Changing a nanobody against an SRCR domain-containing protein

The site posed a problem of mixed chemistry. On this SRCR domain-containing protein from Pseudidiomarina salinarum, strands bearing glycines and valines lay beside loops in which leucines mingled with aspartates and glutamine. A nanobody had to cover nonpolar surface there without leaving nearby polar groups buried and unpartnered.

The target sequence: MNGRGYQLSLRPWRWTQLPATVWGVDSDTAVWVQLDDLDQCGWRTEAPILMTPWCAVFRVSNGGAQRRWLWFWRAWMSESDYRRLSRLLCLWREHR

The starting nanobody: EVQLVESGGGLVQAGGSLRLSCVASGIIDYDNKMAWYRQPPGNERDWVATILRDSIFYADSVKGRFTVSRDNAKNTLYLQMNSLEPEDTATYYCWDNSNKIWGQGTLVTVSS

Predicted complex (target, then binder):
Amino acid sequence: MNGRGYQLSLRPWRWTQLPATVWGVDSDTAVWVQLDDLDQCGWRTEAPILMTPWCAVFRVSNGGAQRRWLWFWRAWMSESDYRRLSRLLCLWREHR
Amino acid sequence: EVQLVESGGGLVQAGGSLRLSCVASGIIDYDNKMAWYRQPPGNERDWVATILRDSIFYADSVKGRFTVSRDNAKNTLYLQMNSLEPEDTATYYCWDNSNKIWGQGTLVTVSS
């Protein structure tokens, strides 16, 4: 069996009309992929990482020059998924 | 030029198994993200599974029934499909994210 990864589901509030998304992350490398997107580019976690009681916001980059922010709202995911996200990001920050 | 060639599709009865292969003609890319998609007749492509480095992710509809593996020495991605259901009938495609290419697809038909 290959490595340990997490799937995280984001379900925005209905009034936003934003689509639900599904993300995978490799827990060893903290590389993200949006699983429900045809272009499943890998996004490597970088500083800065902001953790608040309401959301996690952090920088990611792909193998090219592209960088973006991932903004994962706690209210858009299950409590267990947010807890796993928080643990991953905190550990990543400590062991860079 | 990199090409993907899928194989292993065919006709199988419900409850059966098939193993699909996707051979890449190109550079070995352990960091490469590869995926399996399927397109049921008359429908859009659906995600099936993704391999990202050492992590493997599955759609809920196939989790526990399908298994992905990779042979980096042969640039081959495998999809082992067990406990097949008629809903699994589709053309299965391999996707290579590094080169942004699709394979030609291999048809899987599951009869009841």

All structures and outcomes here came from computation, and none was measured experimentally. Numbering runs sequentially along each chain, without an antibody numbering scheme.

At the start, the binder's CDR2 lay against the target's strands, with F57 spanning G5, Y6, G24, V25 and L35. The binder's K33 in CDR1, Y37 in the framework, T50 in CDR2 and N97 in CDR3 all hydrogen-bonded to target Q40. Each mutant was made from, and compared with, the best design so far, which I call the working design.

R53H, in CDR2, ranked about the same as the start and was not kept. Arginine had rested against target T29, and histidine retained that contact while adding D26. The long, charged side chain seemed dispensable.

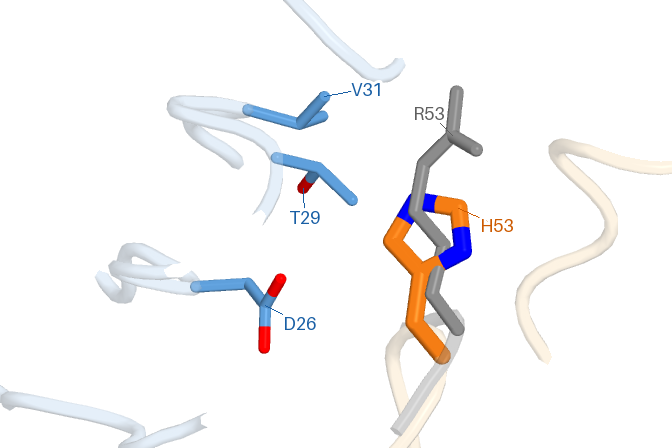
R53H near target D26, T29 and V31, with the old side chain gray, the new one orange and target residues blue. Each close-up shows one of several predicted models, with close polar atoms joined by dashes; some don't hold up in repeat predictions, and the text doesn't count them.

R53K with I56L, both in CDR2, left computed binding essentially unchanged. Lysine only grazed target R4 and T29, while leucine brushed N2 where isoleucine had made no lasting contact. Both positions appeared peripheral, and neither change was retained.

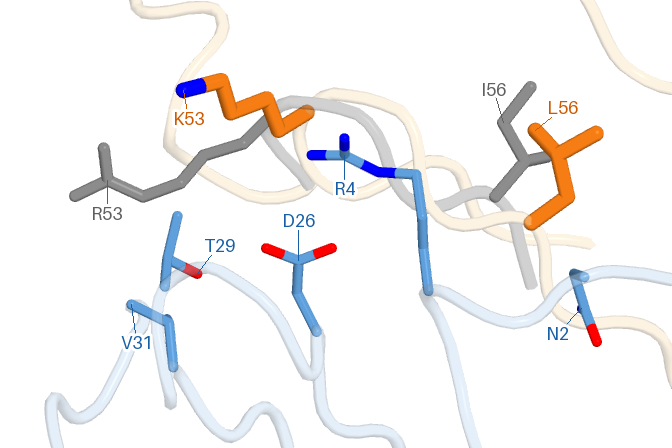
R53K and I56L with target N2, R4, D26, T29 and V31.

L52I ranked worse. The CDR2 leucine had lain against target V31, and the mutant could not be placed reliably. Branching closer to the backbone may have fitted poorly, but there were no trustworthy contacts to confirm this.

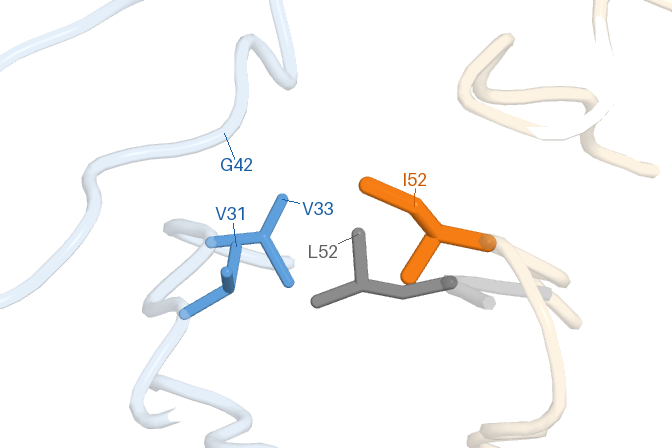
L52I beside target V31, V33 and G42.

S55Q, also in CDR2, was expected to enhance affinity and became the working design. Serine had hydrogen-bonded to target D26, whereas glutamine made only glancing contact with R4, G5 and D26. Elsewhere, binder W95 gained contact with target L38, while R53 lost T29 and F57 lost V25. Glutamine offers longer polar reach, but these contacts did not clearly explain the gain.

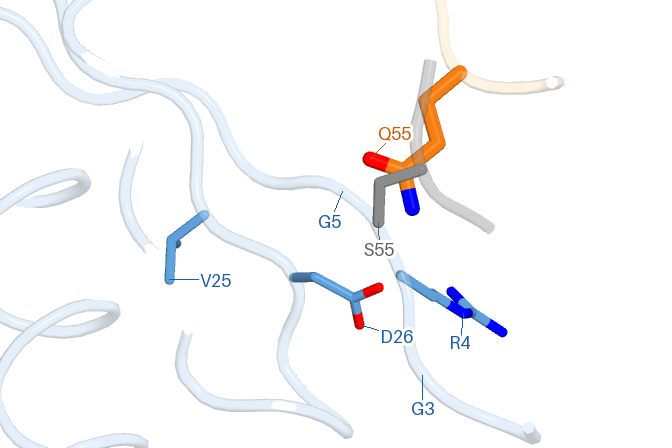
S55Q among target G3, R4, G5, V25 and D26.

With K33Q, computed binding fell sharply. Lysine had leaned on target V33 and Q40 and bonded to the Q40 backbone, and the mutant had no dependable pose. Glutamine perhaps offered too little nonpolar surface for V33 while also losing lysine's reach.

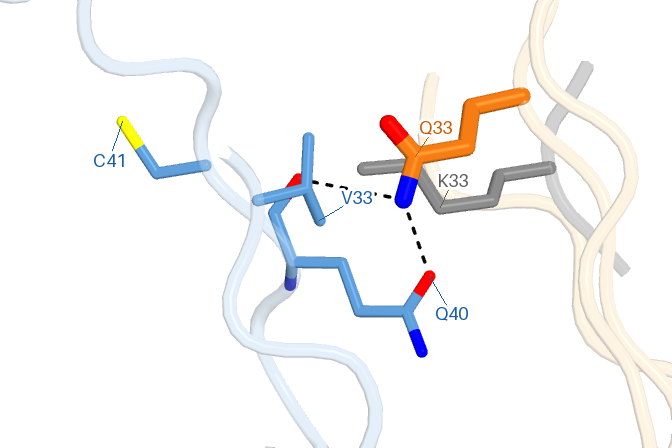
K33Q near target V33, Q40 and C41.

K33R with T50A was expected to reduce affinity. Arginine kept the V33 contact and the backbone bond to target Q40, but no longer nestled against that residue. Alanine gave up threonine's hydrogen bond to Q40 and scarcely reached L35. Binder Q55 and F57 gained contact with target G5 and Y6, respectively, evidently without compensating. Either change could have caused the loss.

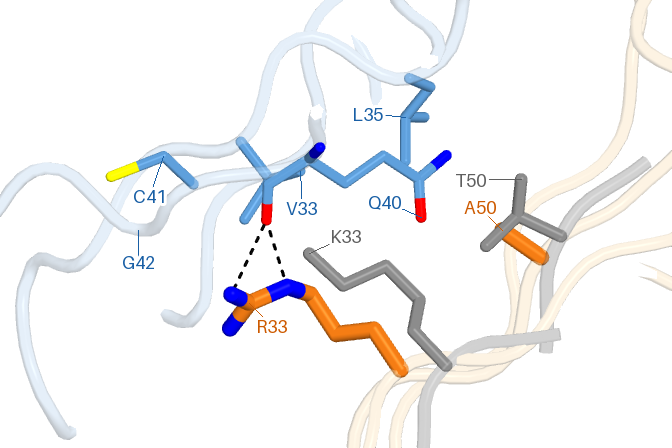
K33R and T50A with target V33, L35, Q40, C41 and G42.

N97Q ranked far worse. Asparagine had bonded to the backbone of target Q40, and lengthening it by a methylene left the complex poorly defined. I inferred that there was little room against this loop.

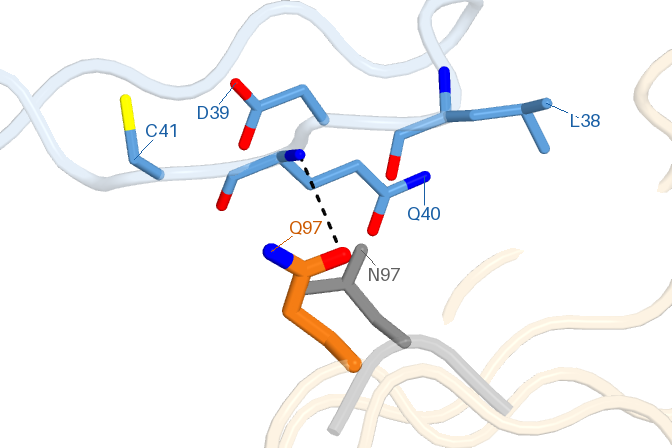
N97Q beside target L38, D39, Q40 and C41.

L52Y with N97S raised computed binding, and both changes entered the working design. Leucine by then had no persistent target contact, whereas the larger tyrosine reached V33 and G42. Serine sat against target Q40 in place of asparagine's backbone bond. Binder K33 lost its close packing with Q40 but bonded to the Q34 backbone, and Q55 settled against D26. Better surface coverage was a plausible cause, though neither change could be credited alone.

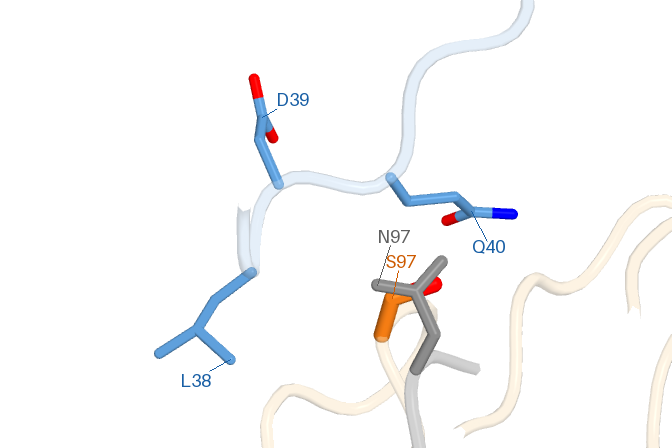
N97S with target L38, D39 and Q40.

R53Y with F57L was expected to reduce affinity greatly, and gave no credible pose. Arginine had merely skimmed target V31, but phenylalanine had covered G5, G24 and L35. Glycines leave flat backbone exposed, which suits an aromatic ring, so I suspected F57L, although the pair did not isolate it.

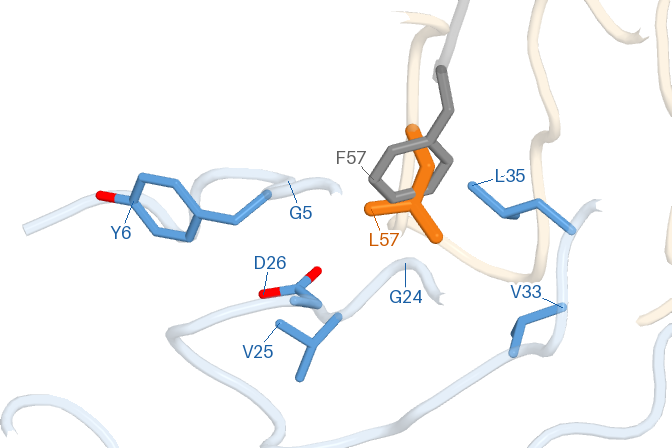
F57L against target G5, Y6, G24, V25, D26, V33 and L35.

Computed binding went down with Q55Y. Glutamine had bonded to the backbone of target G5 and lain against D26. Tyrosine contacted R4, G5 and D26, bonding to D26 instead. Binder T50 gained a bond to the L35 backbone, while Y52 lost G42. The bond to G5 may have mattered more than added bulk.

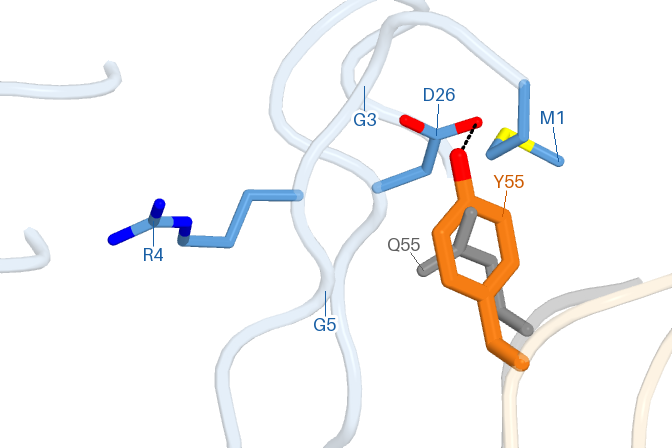
Q55Y among target M1, G3, R4, G5 and D26.

D31L in CDR1 with K100S in CDR3 made no appreciable difference to the ranking and was not kept. Aspartate had only brushed target Q40, and lysine, salt-bridged to D39 at the start, now hardly reached it. Neither replacement made steady contact, suggesting that these charges contributed little.

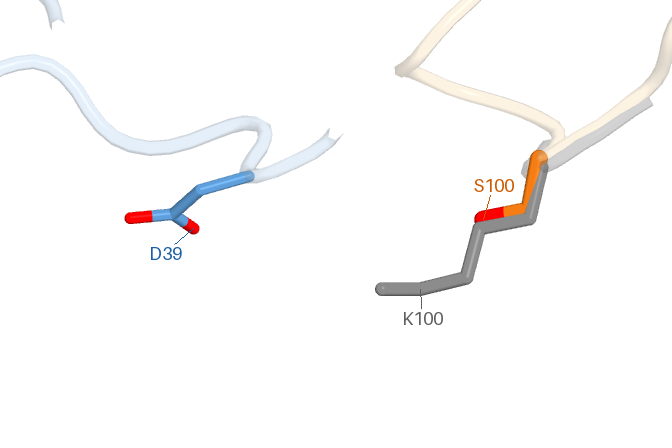
K100S near target D39.

Y58N, in CDR2, also ranked level with the working design and was set aside. Both residues bonded to target Q7 through their own backbone, which probably explained why the side chain mattered so little.

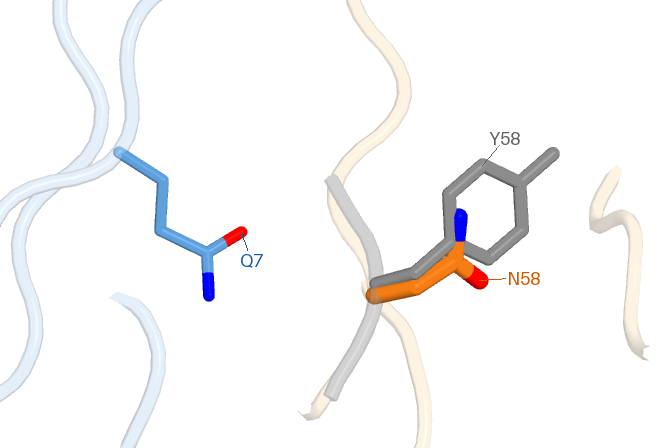
Y58N beside target Q7.

T50W sent computed binding steeply down. Threonine had been tucked against target L35, and the mutant could not be positioned with confidence. An indole was probably too large for this spot within the interface.

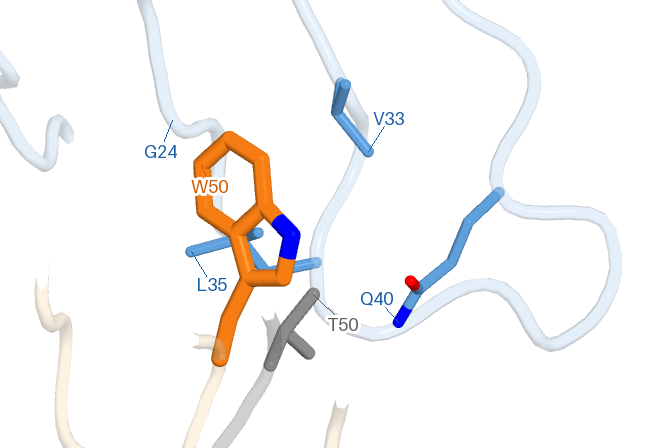
T50W with target G24, V33, L35 and Q40.

F57Q with S97Q ranked far worse, with no reliable complex. The changes removed the ring covering target G5, G24 and L35 and lengthened the residue against Q40. Glutamine at 97 had already fared badly alone, so the cost of F57Q remained uncertain.

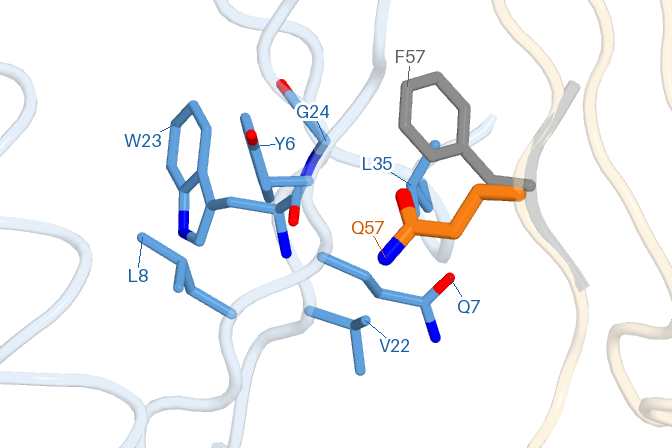
F57Q, laid onto the earlier design's pose, near target Y6, Q7, G24 and L35.

K33R, now on its own, was expected to reduce affinity. Lysine had lain against target V33 and bonded to the backbone of Q34, D37 and D39, whereas arginine turned to Q40 and its backbone. Binder T50 gained a bond to Q40, and framework W47 lost its bond to the L35 backbone. The broad guanidinium group seemed to fit poorly here, and positive charge alone was evidently insufficient.

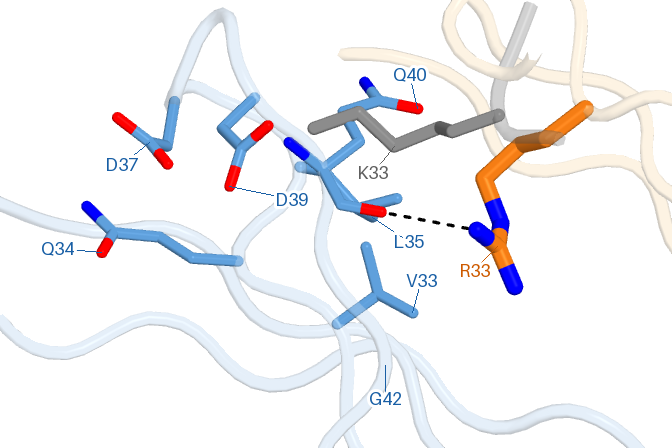
K33R among target V33, Q34, L35, D37, D39 and Q40.

K33I ranked far better and became the working design. Isoleucine gave up lysine's backbone bonds, kept target V33 and added C41. The pose shifted, bringing binder Y37 against D37 and into hydrogen bonds with the D37 and L38 backbone. Meanwhile W47 and W95 lost their bonds to the L35 and L38 backbone, respectively, and Y52 lost G42. Burying a charge is costly, and I inferred that this spot preferred a compact hydrocarbon. That would fit the poor showing of glutamine and arginine, though the shift may also have contributed.

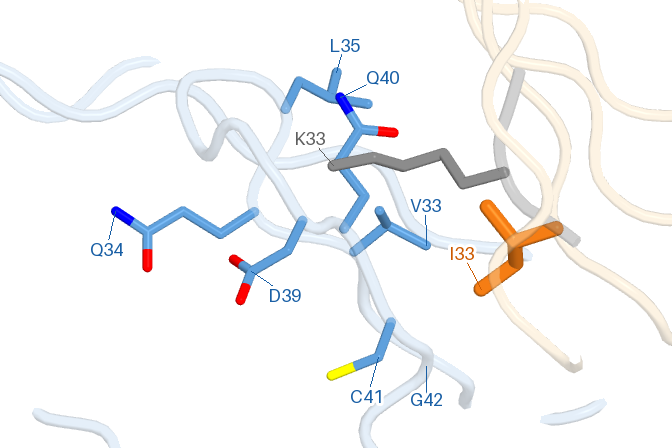
K33I with target V33, Q34, L35, Q40 and C41.

S97D lowered computed binding. Serine had by now formed a bond to the backbone of target Q40, which aspartate traded for contact with C41. A new salt bridge between binder R53 and target D26 did not make up for it. A carboxylate cannot normally donate a hydrogen bond, and may have been unwelcome beside this acidic loop.

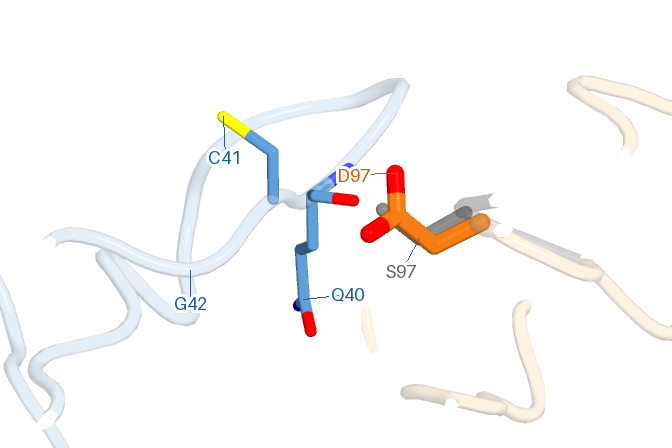
S97D near target Q40, C41 and G42.

The best design overall carried K33I, L52Y, S55Q and N97S. It ranked far better than the start, and its interface was predicted with confidence.

Its sequence: EVQLVESGGGLVQAGGSLRLSCVASGIIDYDNIMAWYRQPPGNERDWVATIYRDQIFYADSVKGRFTVSRDNAKNTLYLQMNSLEPEDTATYYCWDSSNKIWGQGTLVTVSS

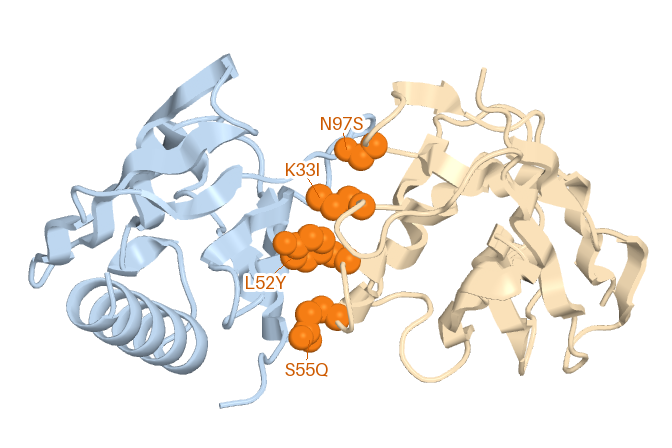
The whole final complex, with the target pale blue, the binder pale orange and side chains that differ from the start as orange spheres.

Taken together, the predictions favored a compact hydrophobic residue at binder position 33, against target V33 and C41, over lysine, arginine or glutamine. They favored a small, neutral hydrogen-bonding residue at 97, beside the Q40 backbone, and glutamine at 55, which finally bonded to D26 and the G3 and G5 backbone. Tyrosine at 52, ending up against D26, T29 and V31, was supported only together with serine at 97. T50 against L35 and Q40 and F57 over the glycine-bearing strands looked worth preserving, although F57 was never changed alone. Binder Y37, W47, W95 and W102 also lined the target's L35 to Q40 loop, but were never varied. Positions 31, 53, 56, 58 and 100 tolerated some substitutions without benefit. Beyond position 33, the predictions argued against tryptophan at 50, isoleucine at 52, tyrosine at 55, and glutamine or aspartate at 97.